Variants of an antibody Fv against a bacterial CENP-V/GFA domain-containing protein

The target is a bacterial CENP-V/GFA domain-containing protein, possibly a single domain of it.

Target sequence: MRYRLDGPVASVDHCHCRMCQKASGSPAVAWATGPFAGVRWIKGQPRGYRSSPIGRRWFCADCGSPLAFEGFEPEGKTMGISLATLDDPTALRPRQHAWMGTRIPWHVIDETLPQYEDEGPDSGI

Starting Fv, with the heavy and light chains each numbered sequentially: VH: QVQLVQSGAEVKKPGASVKVSCKAFGYTFAYYSTHWVRQAPGQGLEWVGWILPDERFIRYAQKFQGRVTMTRDTSISTAYMELSRLRSDDTAVYYCARSFMLRTYYFDSWGQGTMVTVSS VL: DIQMTQSPSSVSASVGDRVTIACQASQYIYNYGNWYQQRPGKAPQLLIYKASNLYSGVPSRFSGSGSGTDFTLTINSLQPEDFATYYCQQYVNVVATFGGGTKLEIK

Computed backbone of the complex, before any changes:
């Protein structure tokens, strides 16, 4: 399963929401989010499911890896790529924490980053 | 068609409580936050608080902390705001408004407002 | 919390005039300033979101600009239905705050 992130990245965030926690089995997910068209599937086709009316989650059907969150935002569709699934996961660095109200207390985080109770603003690269 | 319909006007005495309802139509209630905003006669807009579909995410303006309770019932797509220990300066129109929970930071639909009058 | 200082508090203008309303945030809010119109006896209605985006169904004579701390609403060629009160709002993170309002009256 391979993909390419060619488009601009509007935000790079740690998401601490319950949906991301449950979908990944991790206390948080680091996302690089931009326009939907900025991600293309190169090798294989991921399997998607409508995880909510506002989004679809994409995963590798062969290995089970959660890959992406497709957002149905009013201003246009978005795609978040999990940083940990990049060939080089250090290529992008999270700039903030989103949805801190459901942070799992034993999960140590970089507290020098801005922290938001909701989605927060677009952080940029 | 997106619509928020609020309960009718209330007249209360000082010290009483009031509970205002806000019923949602035409959208998936579970994926929008509900905000409450009030407006005293002749005055501006004042934010009261916020509740997500998951009630664990609630925040009140400091001014109302300890007097306001926001709840919701997803089965009937309804949000509630209860304000206790009412004073005359709580006389206002109370609005509910919605905001999309992902990457959207504006109120795109408002209820019609509920007049709460507090007088002796 | 972030305060929004709105000016002027009122303005008198004629149909066809151009009106500009300013709003200043006490902290950096990126482009997360919004504008609402409130007609007498009605709920507020969204005009402009994220500084410069025209909400669906809003006439093109309304425009917004700004980023950081300074935001402006401009109404080109006022119409009779534009005589109302206008509020700016910041909403970067959960707690939303409004400016004091600008009442636009017919001269």
């Amino acid at each position: 399963m391979r993909y390419r992130l060619d488009g601009p990245v509007a935000s790079v965030d740690h998401c601490h929401c319950r949906m991301c926690q449950k979908a990944s089995g991790s206390p948080a997910v680091a996302w690089a989010t931009g326009p939907f068209a900025g991600v293309r599937w190169i090798k294989g086709q991921p399997r998607g499911y409508r995880s909510s009316p506002i989004g679809r989650r994409w995963f590798c059907a062969d290995c089970g890896s959660p890959l992406a969150f497709e957002g149905f935002e009013p201003e246009g569709k978005t795609m978040g790529i999990s940083l940990a699934t990049l060939d080089d996961p250090t290529a992008l660095r999270p700039r903030q924490h989103a949805w801190m109200g459901t942070r799992i207390p034993w999960h140590v985080i970089d507290e020098t980053l801005p922290q938001y109770e909701d989605e927060g603003p677009d952080s940029g690269i | 068609q997106v619509q928020l319909v609020q309960s009718g006007a209330e007249v209360k005495k000082p010290g009483a409580s009031v509970k205002v309802s806000c019923k949602a139509f035409g959208y998936t209630f579970a994926y929008y936050s509900t905000h409450w905003v009030r407006q005293a006669p002749g005055q501006g807009l004042e934010w009261v608080g916020w509740i997500l579909p998951d009630e664990r995410f609630i925040r009140y303006a400091q001014k109302f902390q300890g007097r306001v309770t926001m709840t919701r019932d997803t089965s009937i797509s309804t949000a509630y705001m209860e304000l206790s220990r009412l004073r005359s300066d709580d006389t206002a129109v109370y609005y509910c408004a919605r905001s999309f929970m992902l990457r959207t930071y504006y109120f795109d639909s408002w209820g019609q407002g509920t007049m709460v009058t507090v007088s002796s | 919390d972030i305060q929004m200082t709105q000016s002027p508090s009122s303005v008198s203008a004629s149909v066809g005039d151009r009106v500009t309303i300013a709003c200043q945030a006490s902290q950096y809010i990126y482009n997360y300033g919004n504008w609402y119109q409130q007609r007498p006896g009605k709920a507020p209605q969204l005009l402009i979101y994220k500084a410069s985006n025209l909400y669906s169904g809003v006439p093109s004579r309304f425009s917004g600009s700004g980023s950081g701390t300074d935001f402006t609403l401009t109404i080109n060629s006022l119409q009779p239905e534009d005589f109302a009160t206008y509020y700016c709002q910041q909403y970067v993170n959960v707690v939303a705050t409004f400016g004091g309002g600008t009442k636009l009256e017919i001269k």

All structures and outcomes described here are computed predictions that have not been tested experimentally.

The first mutant, light Y32D/N93D, puts aspartates into CDR-L1 and CDR-L3. The starting Fv cannot be placed reliably on the target, so the original residues have no assignable contacts. The prediction for light Y32D/N93D: a worse binder. Its placement is also uncertain, which leaves the decline unexplained, and the starting design is kept.

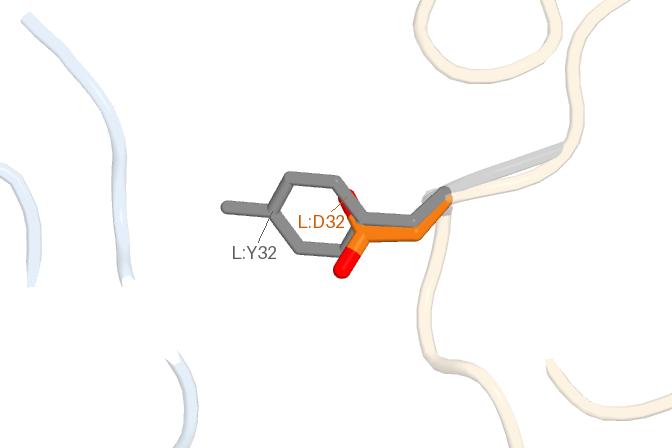
Light Y32D, with the old binder laid onto the new pose, the old side chain gray and the new one orange; target residues, blue in other close-ups, are too distant to be drawn. Dashes in these pictures mark polar contacts in a single prediction; the text follows the consensus of the predictions, so the two can differ.

Heavy L102H/light V94N makes two aliphatic residues in CDR-H3 and CDR-L3 polar, again with no known contacts beforehand. Against the starting design, the pair is predicted to leave the Fv a poorer binder. No dependable binding mode emerges. Loss of hydrophobic surface may be responsible, but the two mutations cannot be separated.

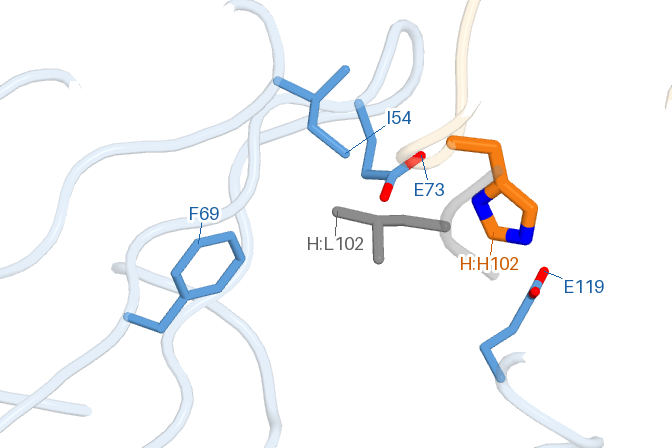
Heavy L102H with target I54, F69, E73 and E119.

Heavy Y105K replaces a CDR-H3 tyrosine, whose partners are likewise undefined, with a flexible, positively charged side chain. Its predicted effect on binding is strongly favorable, and the mutant becomes the best design so far. The complex is now well defined, with heavy K105 forming a salt bridge to target D118 and lying against G120. The lysine probably helps to anchor the loop by complementing the acidic target segment that includes E117, D118, E119 and D122.

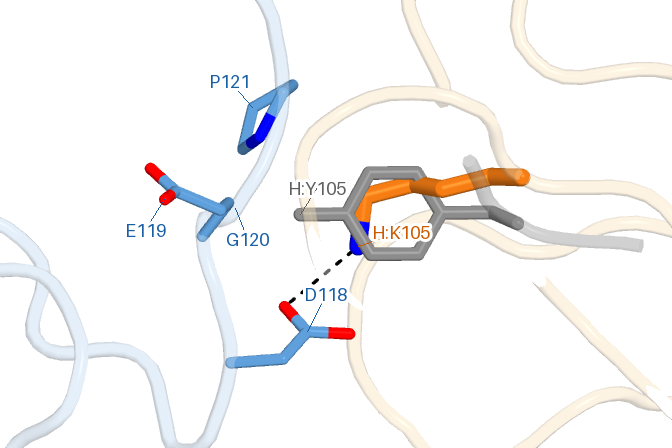
Heavy Y105K with target D118, E119, G120 and P121.

On this background, heavy F57M/T104S alters CDR-H2 and CDR-H3. Heavy F57 rests on target G101 and T102, while heavy T104 makes backbone and side-chain hydrogen bonds to target E73. The variant is expected to bind more tightly than the best design so far, and both mutations are carried forward. Heavy M57 keeps the old contacts and also reaches target W99 and E117. Heavy S104 retains the bonds to target E73, adds one to E75 and packs against P74, and elsewhere heavy T28 meets target P53. A flexible methionine and an unbranched serine may both settle more closely onto the surface, although neither is tested alone.

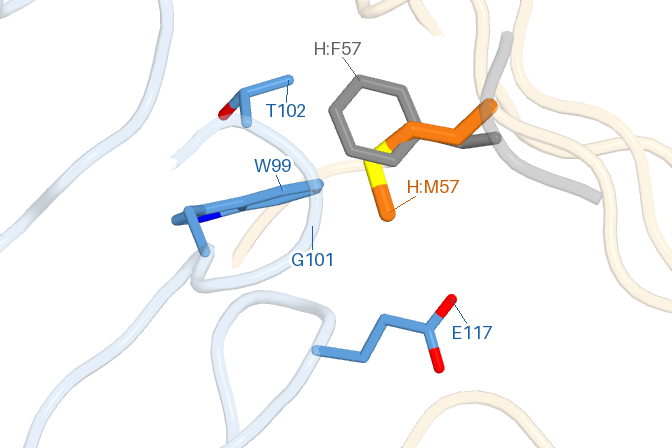
Heavy F57M with target W99, G101, T102 and E117.

Light Y30T shortens a CDR-L1 residue whose ring lies against target P121 and S123. Introducing it gives a decline in predicted binding. The threonine still touches target P121 but not S123, which suggests that the reach of the ring is useful for covering this loop.

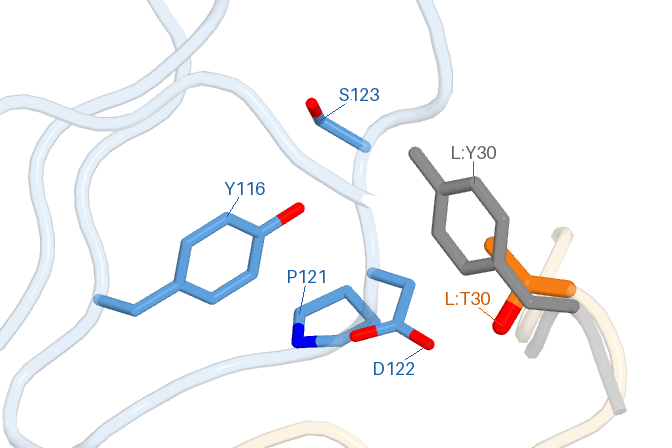
Light Y30T with target Y116, P121, D122 and S123.

Heavy T28A/E55M removes two polar side chains. Heavy T28, in CDR-H1, contacts target P53. Heavy E55, in CDR-H2, lies against target C17, R18 and W99 and hydrogen bonds to T102 and the R18 backbone. In this variant, modelled recognition of the target is about equal to that of the best design so far, which is retained. The alanine still meets target P53, and the methionine packs against C17, R18, M19, W99 and T102. Broader packing may compensate for the lost hydrogen bonds.

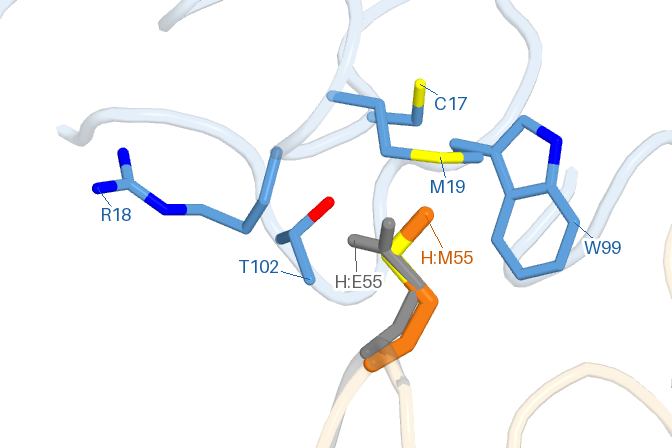
Heavy E55M with target C17, R18, M19, W99 and T102.

Heavy E55V/light Y30T puts short, branched residues in place of the glutamate bonded to target R18 and T102 and the tyrosine on target P121 and S123. The computed result: a worse binder. Heavy V55 only grazes target W99, and light T30 makes marginal contact with target P121 and D122. Light Y32 gains packing on target D122, but light N93 loses its hydrogen bond to the target D118 backbone. Valine appears too short to replace the glutamate's contacts, though its cost is unclear because light Y30T is unfavorable alone.

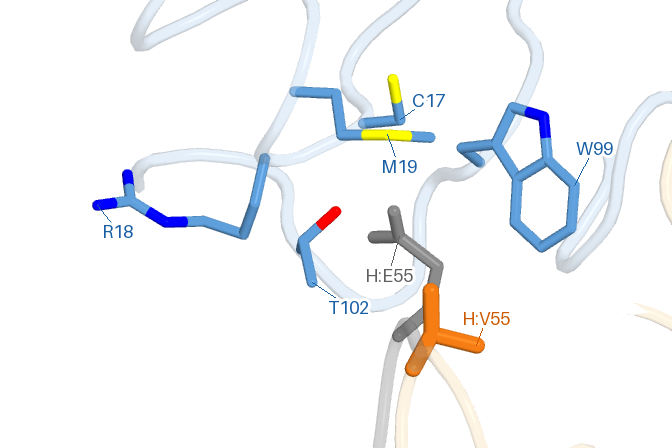
Heavy E55V with target C17, R18, M19, W99 and T102.

Heavy R59Q neutralizes the CDR-H2 arginine that forms a salt bridge with target E117. Against the best design so far, it is predicted to leave the Fv a much poorer binder. The glutamine finds no lasting partner, and heavy T28, Y31 and F100 lose their respective contacts with target P53, S52 and I54. These wider losses suggest that the charge pair helps to orient the whole heavy chain.

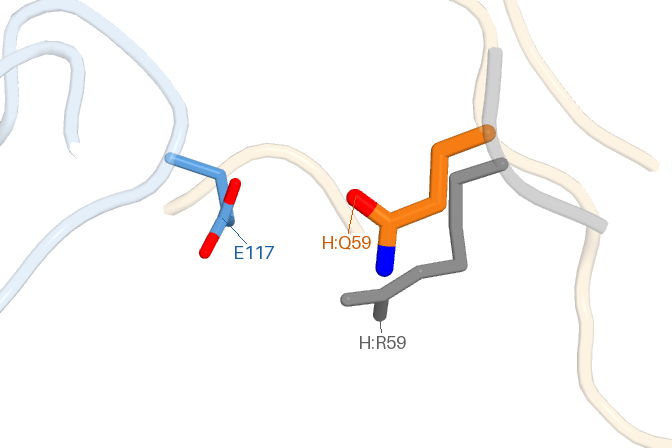
Heavy R59Q with target E117.

Heavy L102I moves a branch point in the CDR-H3 side chain that sits on target I54 and F69. Its computed effect on binding is strongly detrimental. The isoleucine keeps target I54 but exchanges F69 for E73 and W99. Heavy R103 trades its salt bridge with target D13 for one with E73, and heavy F100 and M101 lose target F72 and W99, respectively, although heavy R103 and K105 gain contacts with target E119. Branching next to the backbone seems to shift the loop, so similar size and hydrophobicity are not enough here.

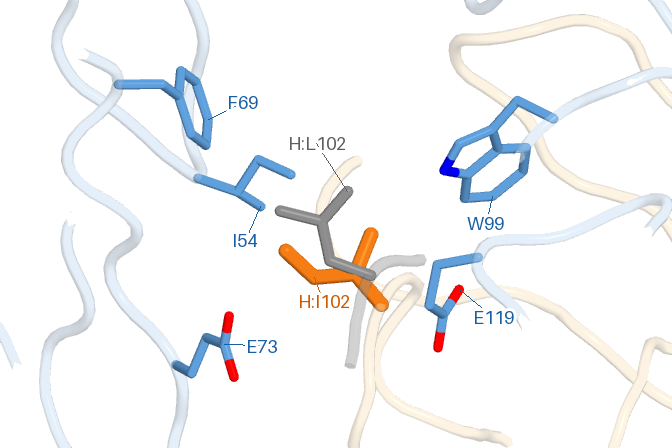
Heavy L102I with target I54, F69, E73, W99 and E119.

Heavy E55D/R103Y shortens the glutamate beside target C17, R18, W99 and T102 and replaces a CDR-H3 arginine. That arginine forms salt bridges with target D13, E119 and D122 and hydrogen bonds to T33 and, through its backbone, to E73. The variant is expected to bind far less tightly than the best design so far. It can no longer be positioned with confidence, so no new contacts can be assigned. Removing a positive charge from an acidic cluster is a plausible cause, but the aspartate may contribute.

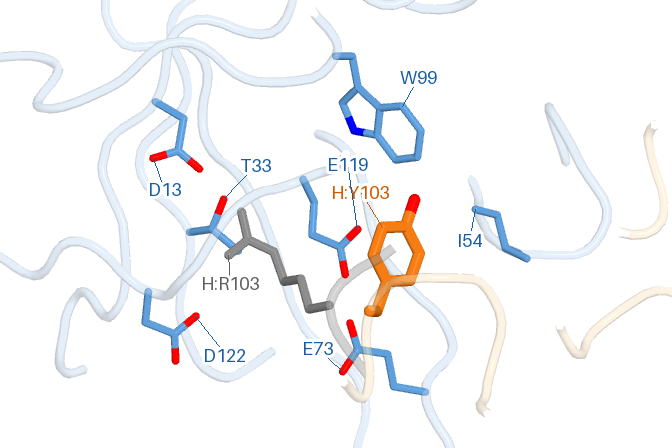
Heavy R103Y with target D13, T33, E73, E119 and D122 among the surrounding residues.

Heavy Y31W/light K50N enlarges a CDR-H1 ring that covers target S52, P53 and I54, and replaces a CDR-L2 lysine that only brushes target E75. Introducing the pair gives a large decline in predicted binding. The tryptophan keeps target P53 and I54 but loses S52, and the asparagine makes no stable contact. Heavy T28 also leaves target P53, and heavy R103 loses its hydrogen bond to target T33. The bulkier ring may fit poorly, or the lysine's charge may matter near this acidic surface despite its slight contact.

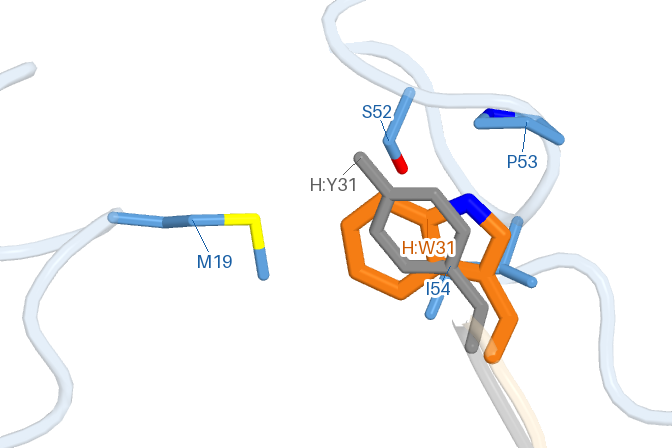
Heavy Y31W with target M19, S52, P53 and I54.

Heavy T28N/L102F changes the threonine on target P53 and the leucine on target I54 and F69. In this variant, predicted recognition is poorer than in the best design so far. The asparagine does not engage the target, and heavy A30 takes up the contact with target P53. The phenylalanine adds target E73 and E119 to the leucine's partners, but heavy Y31, M101 and R103 lose their respective interactions with target S52, W99 and D13. The ring may crowd its neighbors, although its effect is not isolated.

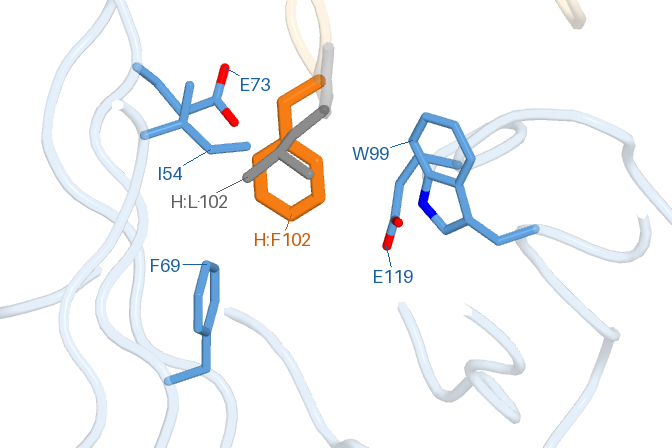
Heavy L102F with target I54, F69, E73, W99 and E119.

Heavy L102M substitutes an unbranched side chain for the same leucine on target I54 and F69. The modelled outcome: a worse binder. Methionine holds both contacts and adds target E73, yet heavy M57 loses target E117 and heavy F100 loses target F72. As with isoleucine and phenylalanine, new local contacts come with losses elsewhere, suggesting that the shape of leucine best supports the surrounding interface.

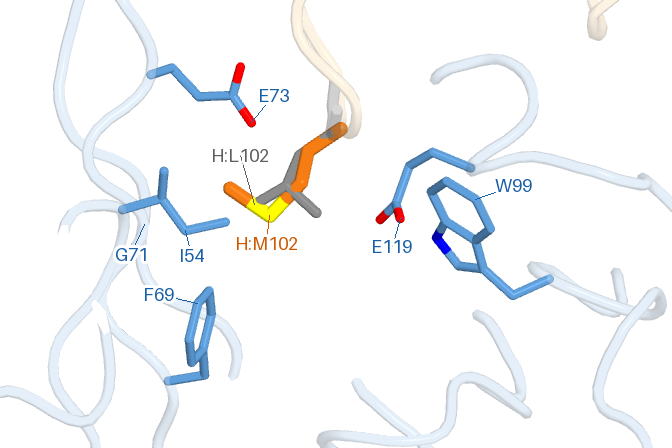
Heavy L102M with target I54, F69, G71, E73, W99 and E119.

Light Y32V removes a CDR-L1 tyrosine that rests on target P121 and hydrogen bonds to the D122 backbone. Against the best design so far, it is predicted to leave binding essentially unchanged, and it is not carried forward. The valine keeps target P121 without the hydrogen bond, and light V92 gains target Y116. Heavy T28, heavy M57 and light N93 lose interactions with target P53, E117 and D118, respectively. Hydrophobic contact with the proline may suffice at this position, though the contacts do not fully explain why the losses are tolerated.

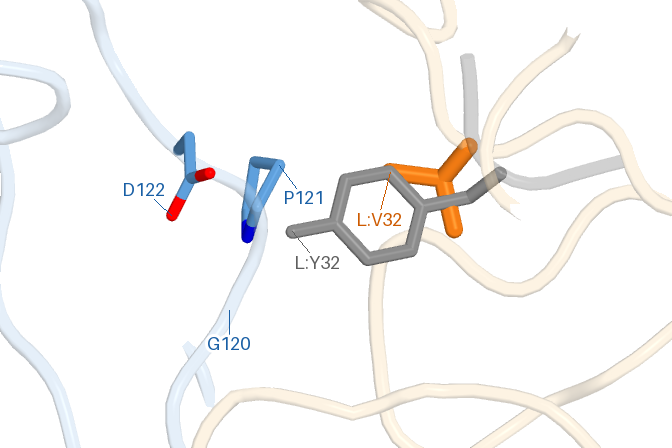
Light Y32V with target G120, P121 and D122.

Heavy E55W/R103Y puts aromatic rings in place of the glutamate bonded to target R18 and T102 and the arginine paired with target D13, E119 and D122. The predicted effect on binding is strongly detrimental. The tryptophan touches the same target residues as methionine does at that position. The tyrosine packs against target E73 and makes a backbone hydrogen bond to E119, but the salt bridges are gone, and heavy S104 loses its hold on target E73 and P74. Both mutants containing heavy R103Y fare far worse, which implicates loss of the arginine without isolating it.

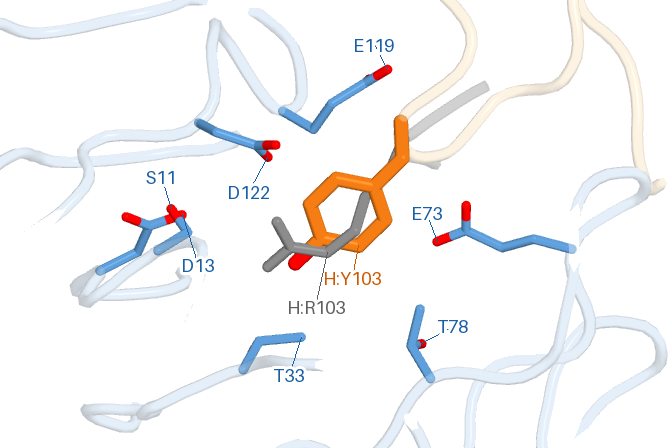
Heavy R103Y with target S11, D13, T33, E73, T78, E119 and D122.

Heavy E55L/light V94K replaces the glutamate at target C17, R18, W99 and T102, together with a CDR-L3 valine lying against target E117 and D118. The variant is expected to bind much less tightly than the best design so far. The leucine touches only target W99. The lysine contacts target E117 without forming a salt bridge, and light N93 loses its bond to the target D118 backbone. Either mutation could be responsible, and a positive charge near acidic residues evidently need not pair with them.

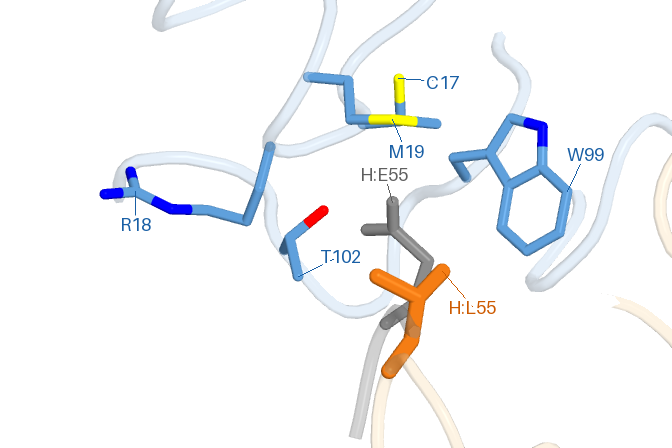
Heavy E55L with target C17, R18, M19, W99 and T102.

Heavy T28Y/light V92S changes two residues that rest on target prolines, the CDR-H1 threonine on P53 and the CDR-L3 valine on P121. Introducing both gives a steep decline in predicted binding, and the arrangement of the complex becomes uncertain. The tyrosine may be too bulky or the serine too small and polar, but there are no reliable contacts to distinguish these explanations.

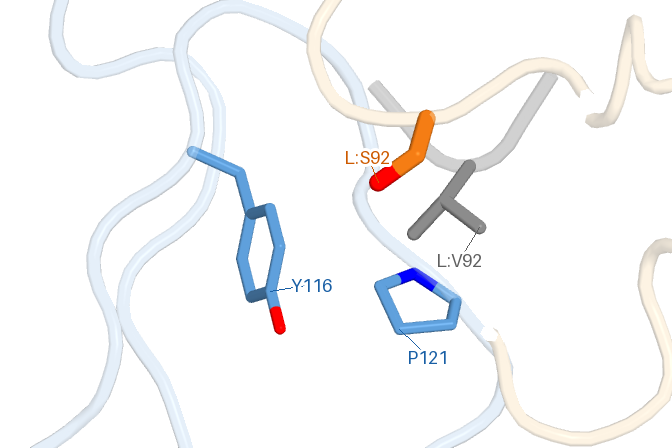
Light V92S with target Y116 and P121.

The best design overall is heavy F57M/T104S/Y105K with the light chain unchanged. It has a confidently modelled interface and is predicted to bind far better than the starting Fv.

Final sequence: VH: QVQLVQSGAEVKKPGASVKVSCKAFGYTFAYYSTHWVRQAPGQGLEWVGWILPDERMIRYAQKFQGRVTMTRDTSISTAYMELSRLRSDDTAVYYCARSFMLRSKYFDSWGQGTMVTVSS VL: DIQMTQSPSSVSASVGDRVTIACQASQYIYNYGNWYQQRPGKAPQLLIYKASNLYSGVPSRFSGSGSGTDFTLTINSLQPEDFATYYCQQYVNVVATFGGGTKLEIK

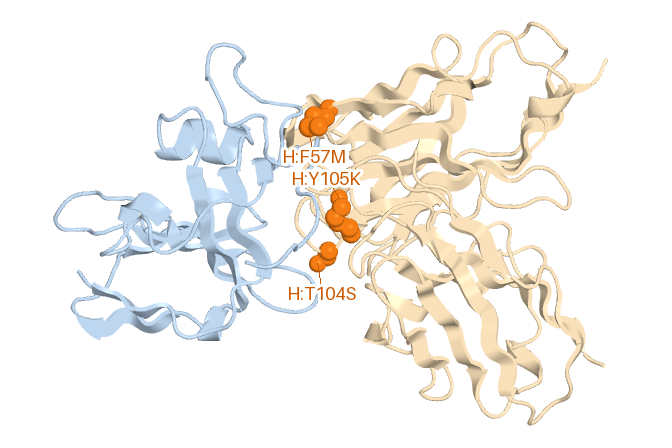
The whole final complex, with the target pale blue, the Fv pale orange and the side chains of heavy F57M/T104S/Y105K as orange spheres.

Against this target, the predictions favor positive charges placed to meet specific acidic residues: lysine at heavy 105 for target D118, arginine at heavy 59 for target E117, and arginine at heavy 103 for target D13, E119 and D122. Single mutations support the first two, while the third rests on double mutants. They also favor leucine at heavy 102 against target I54 and F69, and tyrosine at light 30 across target P121 and S123. Methionine at heavy 57, beside target W99, and serine at heavy 104, bonded to target E73 and E75, are favored as a pair.

There is some latitude at light 32, which accepts valine, and at heavy 28 and 55, which accept alanine and methionine together. The predictions argue against removing the paired positive charges, reshaping heavy L102 even conservatively, or shortening light Y30. Less certainly, because the mutations come in pairs, they disfavor larger rings at heavy 31, bulk at heavy 28, branched aliphatic residues at heavy 55 and polar replacements for light V92 and V94.